# Tuning a minibinder along a shared strand

The starting design is an 88-residue minibinder that lies against an OmpR/PhoB-type domain-containing protein from Streptomycetaceae. All structures and binding effects here are computed predictions, not measurements.

Target sequence: MEADKRNHCRKAGIPCLLVVEAGNDAPVCVDPGEDWIRSPAPRGDVEARIQALSQRVYGRRVPTVDSTGVLCFGGNSVAISTTQVGIMEELVAHYGEVVYRAELEQQVVRATGAISRNALDLQIMRLRRRISEVGLCIRTVWGRGYILEADGL

Starting binder: GLKELKKATVSKDKDGNRILTFTFAEVDDDDADAADPEIAQLEIIFLGKDGSPSASFTLDLVLSPNGKLFTSDDNWTLKKDDDDDDDN

The binder's third strand pairs with a target strand: E43, I45 and L47 form a ladder of backbone hydrogen bonds with target P15, L17 and V19. Binder V10, F22, L63 and L69 cover the target helix spanning V46 to Y58. Salt bridges join binder E43 to target K5 and binder R18 to target E21.

Each candidate adds script-chosen mutations to the incumbent, the best binder so far.

## 1. L42Q/L47F/K49P

Should L42Q/L47F/K49P be carried forward? No; it is predicted to undermine binding. In the incumbent's pairing strand, L42 rests against target P15 and L47 against L18 and P27, while loop residue K49 grazes target N24. The candidate cannot be placed reliably, and no single mutation can be blamed.

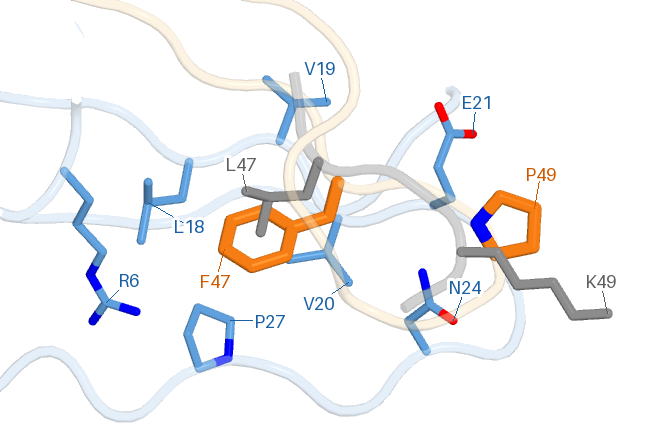
L47F and K49P near target L18, N24 and P27, with old side chains gray, new ones orange and target residues blue. Here and below, any dashes link polar atoms that lie close in one sampled model; some don't hold up in repeat predictions, and the text doesn't count them.

## 2. D33N/Q41M/L69F

Is D33N/Q41M/L69F a weaker or stronger partner? Neither, by prediction, so the incumbent stays. Binder M41 keeps the backbone bond to target Y58 and adds contact with I14. However, binder F69 gives up leucine's hold on target S54 and Q55. Position 33, in the binder's helix, makes no lasting contact either way.

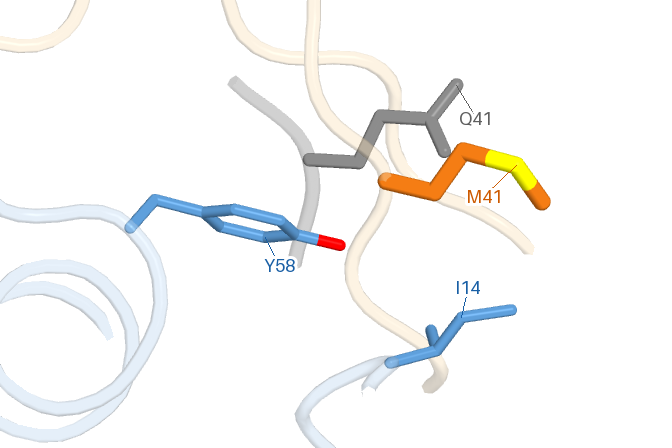
Q41M beside target I14 and Y58.

## 3. L63Y

How is binding affected by L63Y? Negatively, according to the model. Leucine on the binder's fourth strand leans against target Y58. With tyrosine there, no dependable arrangement emerges, so the contacts leave the loss unexplained.

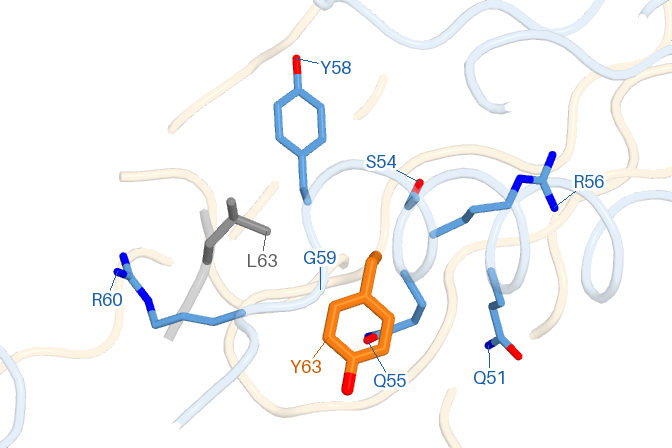
L63Y laid onto the incumbent's pose, near target S54, Q55 and Y58.

## 4. A34L/E43D/L47Q

Is the binder worse after A34L/E43D/L47Q? Yes, it is expected to bind worse, and its placement is uncertain. Binder A34 has no steady contact, but E43 and L47 belong to the pairing strand. A shorter aspartate may reach target K5 less easily, and polar glutamine may suit target L18 poorly, though neither effect is isolated.

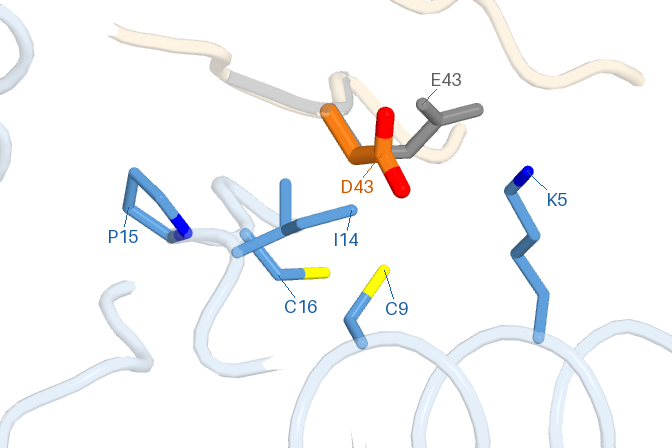
E43D among target K5, C9 and C16.

## 5. K7E/P53Y/S56N

Following K7E/P53Y/S56N, how does the binder compare with the incumbent? Its predicted binding is worse, with no trustworthy pose. Originally, binder K7 lies against target E47, P53 against E2 and A3, and S56 just reaches K5. Glutamate near target E47 could be repelled, but the other mutations may matter too.

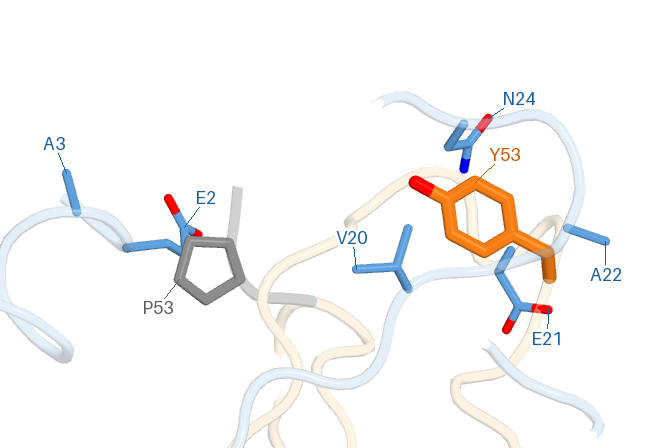
P53Y overlaid on the incumbent's pose, near target E2 and A3.

## 6. K6Q

What does K6Q mean for binding? Computed binding is essentially unaltered, and lysine stays. This first-strand position only skims target E47, and glutamine skims R43 as well. Such glancing contacts probably contribute little.

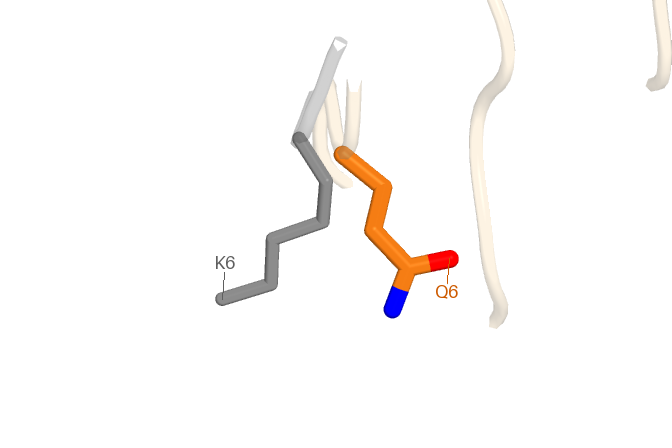
K6Q with the old binder laid onto the new pose and no target residue close enough to draw.

## 7. P53G

Should P53G go into the next round? No; it seems to weaken modelled binding. The loop proline sits against target E2 and A3, whereas the glycine candidate has no clear placement. Glycine removes the ring and frees the backbone, so extra flexibility is one possible cause.

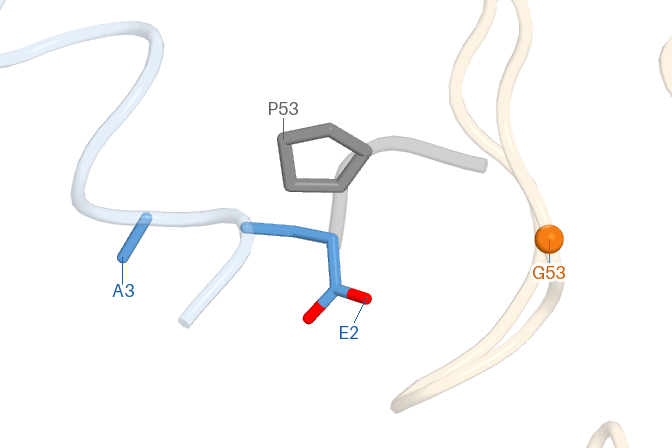
P53G laid onto the incumbent's pose beside target E2 and A3.

## 8. L63F

Does L63F make a weaker or stronger partner? Apparently neither in the model, so leucine remains. Phenylalanine keeps the contact with target Y58 and extends to S54. An aromatic ring can evidently fit, which suggests that bulk alone does not explain the L63Y result.

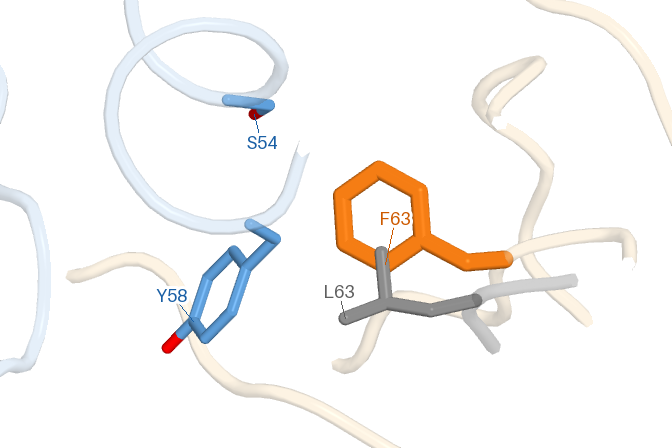
L63F against target S54 and Y58.

## 9. Q41M/L42K/P65W

How does binding respond to Q41M/L42K/P65W? It is predicted to fall, and the pose becomes unreliable. Q41M is tolerated in candidate 2, and binder loop residue P65 only brushes target R60 and V62. Putting a charge where binder L42 meets nonpolar target P15 is a plausible cost, although the bulky tryptophan could also contribute.

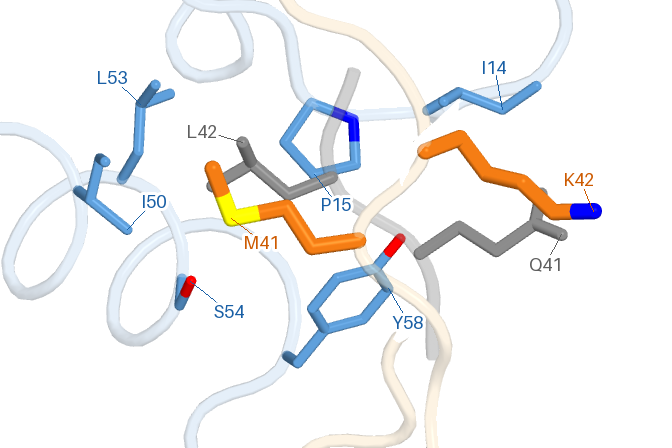
L42K and Q41M near target I14, P15, I50 and Y58.

## 10. R18Q

Does R18Q leave the binder worse than the incumbent? No, it is predicted to bind better and becomes the incumbent. On the second strand, arginine's salt bridge to target E21 gives way to a hydrogen bond and close packing with the same residue. Binder V10 also gains target S39 and L42 gains I50, while binder G67 loses its bond to target Q55. The smaller, neutral side chain may let the surfaces settle together.

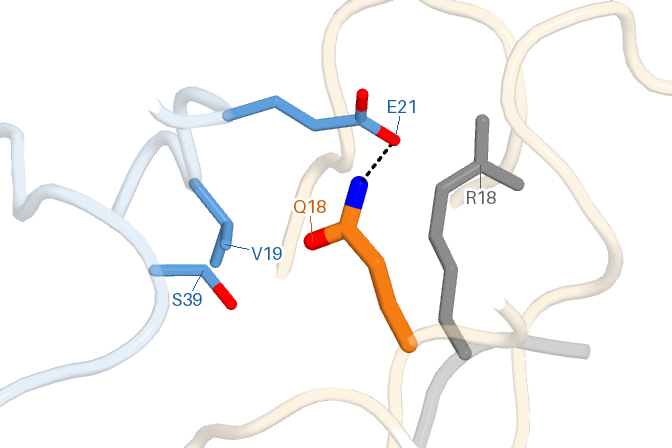
R18Q beside target V19, E21 and S39.

## 11. L47Y

With L47Y, how does the binder measure up? It is expected to bind comparably, so the incumbent stands. Tyrosine preserves the backbone bond to target V19 and the contact with L18, trading P27 for V20. Neighbouring binder G48 and K49 pick up target N24 and E21, respectively, without evident benefit.

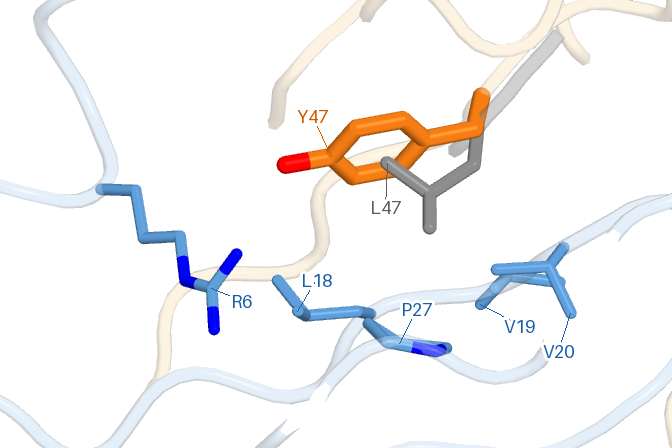
L47Y among target L18, V19, V20 and P27.

## 12. A8H

What is the consequence of A8H? Predicted binding is greatly reduced. The first-strand alanine nestles against target V46, and its backbone hydrogen-bonds to E47. Histidine still touches V46, but that bond disappears, the binder shifts, and its V10 loses target V46. The site appears too tight for a ring.

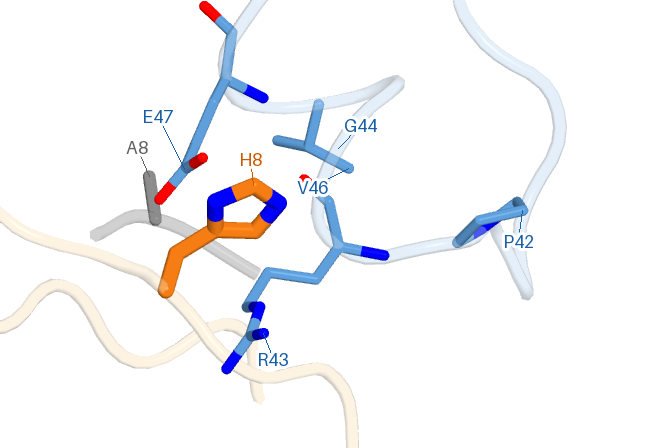
A8H near target V46 and E47, with the old binder laid onto the new pose.

## 13. E43V/G67D/L69S

Is E43V/G67D/L69S worth keeping? No; it looks harmful to computed binding. Binder V43 retains the backbone pairing but loses the salt bridge to target K5 and contact with C16. Binder S69 drops leucine's light touch on the target helix, and position 67 stays marginal. The lost charge pair is a reasonable but unproven suspect.

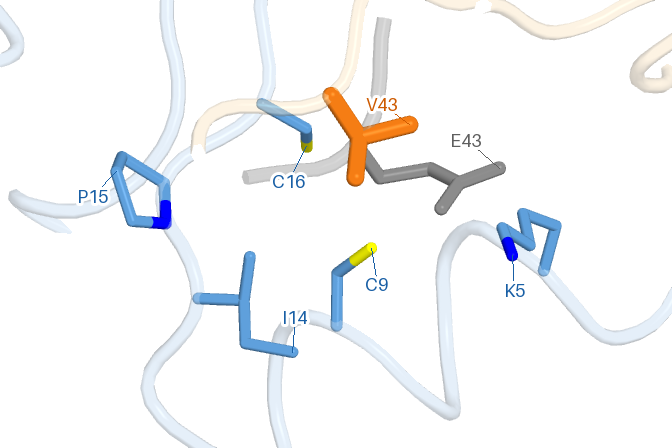
E43V near target K5, C9 and C16.

## 14. V10L/L42M/L47Y

Is V10L/L42M/L47Y a weaker or stronger partner? Stronger, the prediction suggests, and all three mutations are kept. Binder L10 now reaches target V19 and forms a backbone hydrogen bond with A41. Binder M42 keeps target P15 and I50 while adding L53 and S54. Since L47Y alone is neutral, these longer nonpolar side chains may supply the gain by filling space, though their shares are unknown.

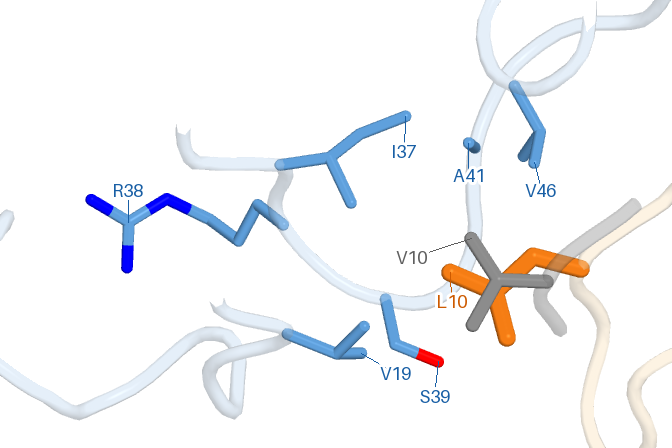
V10L among target V19, S39, A41 and V46.

## 15. P53D

How is binding affected by P53D? Hardly at all in the model, and proline stays. Aspartate loses the loop's contact with target E2, and binder I45 loses target R6. The contact at position 53 thus seems dispensable, so losing it is unlikely to explain glycine's result.

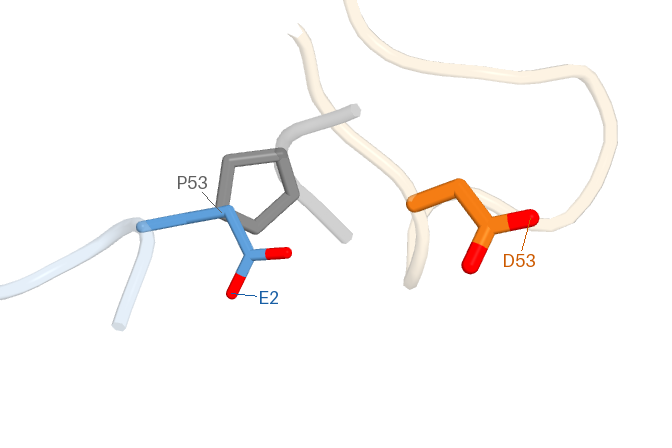
P53D near target E2, with the old binder laid onto the new pose.

## 16. L10W

Is the binder worse after L10W? Yes, it is predicted to bind far worse. Leucine fits among target V19, S39 and V46, while the tryptophan candidate finds no convincing pose. A space that accepts valine or leucine probably cannot hold a double ring.

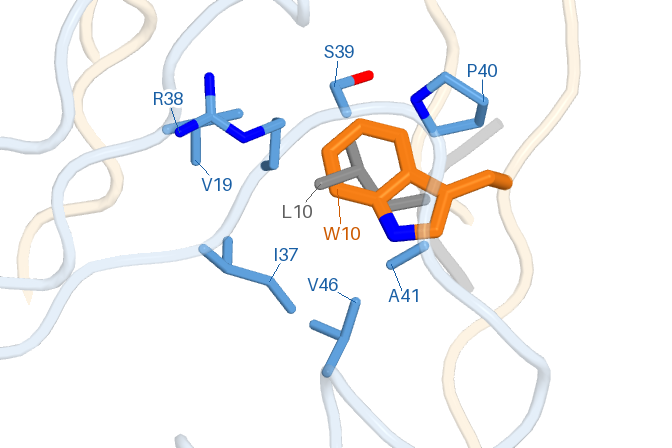
L10W overlaid on the incumbent's pose among target V19, S39, A41 and V46.

## 17. K80S

Following K80S, how does the binder compare? Its computed binding is better, making it the new incumbent. Neither lysine nor serine at this loop position touches the target consistently, so the contacts do not explain the gain.

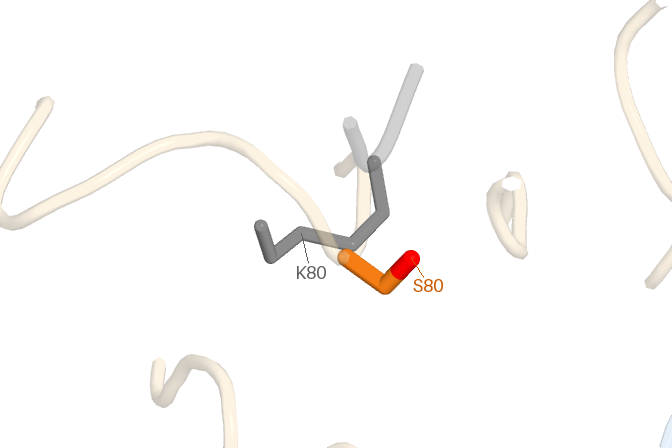
K80S, with no target residue near enough to draw.

## 18. E38Q/L61Y/L63Y

What does E38Q/L61Y/L63Y do to binding? It enhances predicted binding, and the set is kept. Binder Q38 lies against target Y58 and hydrogen-bonds to its backbone, where glutamate only grazed it. Binder Y61 gives an idle position a hydrogen bond to target S54, and binder Y63 spreads from target Y58 onto S54, Q55 and G59. Meanwhile, binder M42 lets go of target S54.

L63Y alone is unfavourable in the starting design, so its effect may depend on its neighbours, or the other mutations may outweigh it.

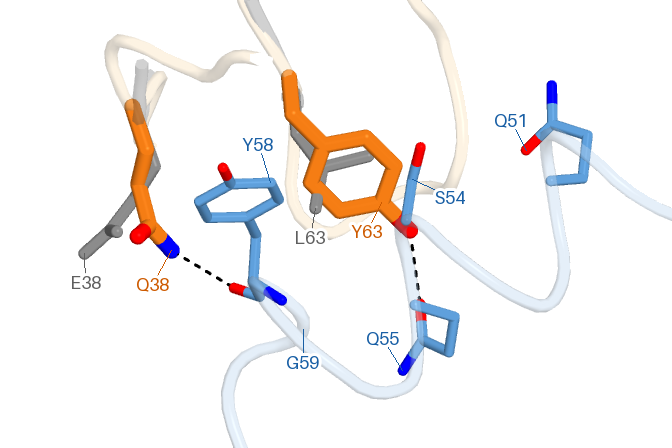
L63Y and E38Q near target S54, Q55, Y58 and G59.

## The resulting design and what the target favours

Candidate 18 is the overall best, carrying V10L/R18Q/E38Q/L42M/L47Y/L61Y/L63Y/K80S. It is predicted to bind far better than the start, with a confidently modelled interface.

Final binder: GLKELKKATLSKDKDGNQILTFTFAEVDDDDADAADPQIAQMEIIFYGKDGSPSASFTLDYVYSPNGKLFTSDDNWTLKSDDDDDDDN

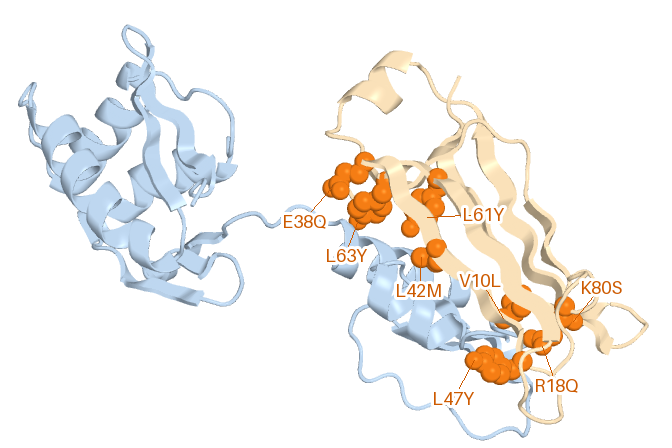
The whole final complex, with the target pale blue, the binder pale orange and side chains that differ from the start as orange spheres.

The predictions favour a binder whose positions 43, 45 and 47 pair with the target's strand, with glutamate at 43 facing target K5, isoleucine at 45, and leucine or tyrosine at 47. Around target V46 and I50, they favour nonpolar side chains of the right size: alanine at binder position 8, leucine at 10 and methionine at 42. Glutamine at 18 suits target E21 better than arginine does. Near target S54 and Y58, binder Q38, Y61 and Y63 are favoured as a group, combining hydrogen bonds with aromatic surface.

They argue most strongly against bulky rings at binder positions 8 and 10, and also against glycine at 53. Glutamine or lysine at 42, glutamine at 47 and replacements for E43 look risky too, although each appears only alongside other mutations.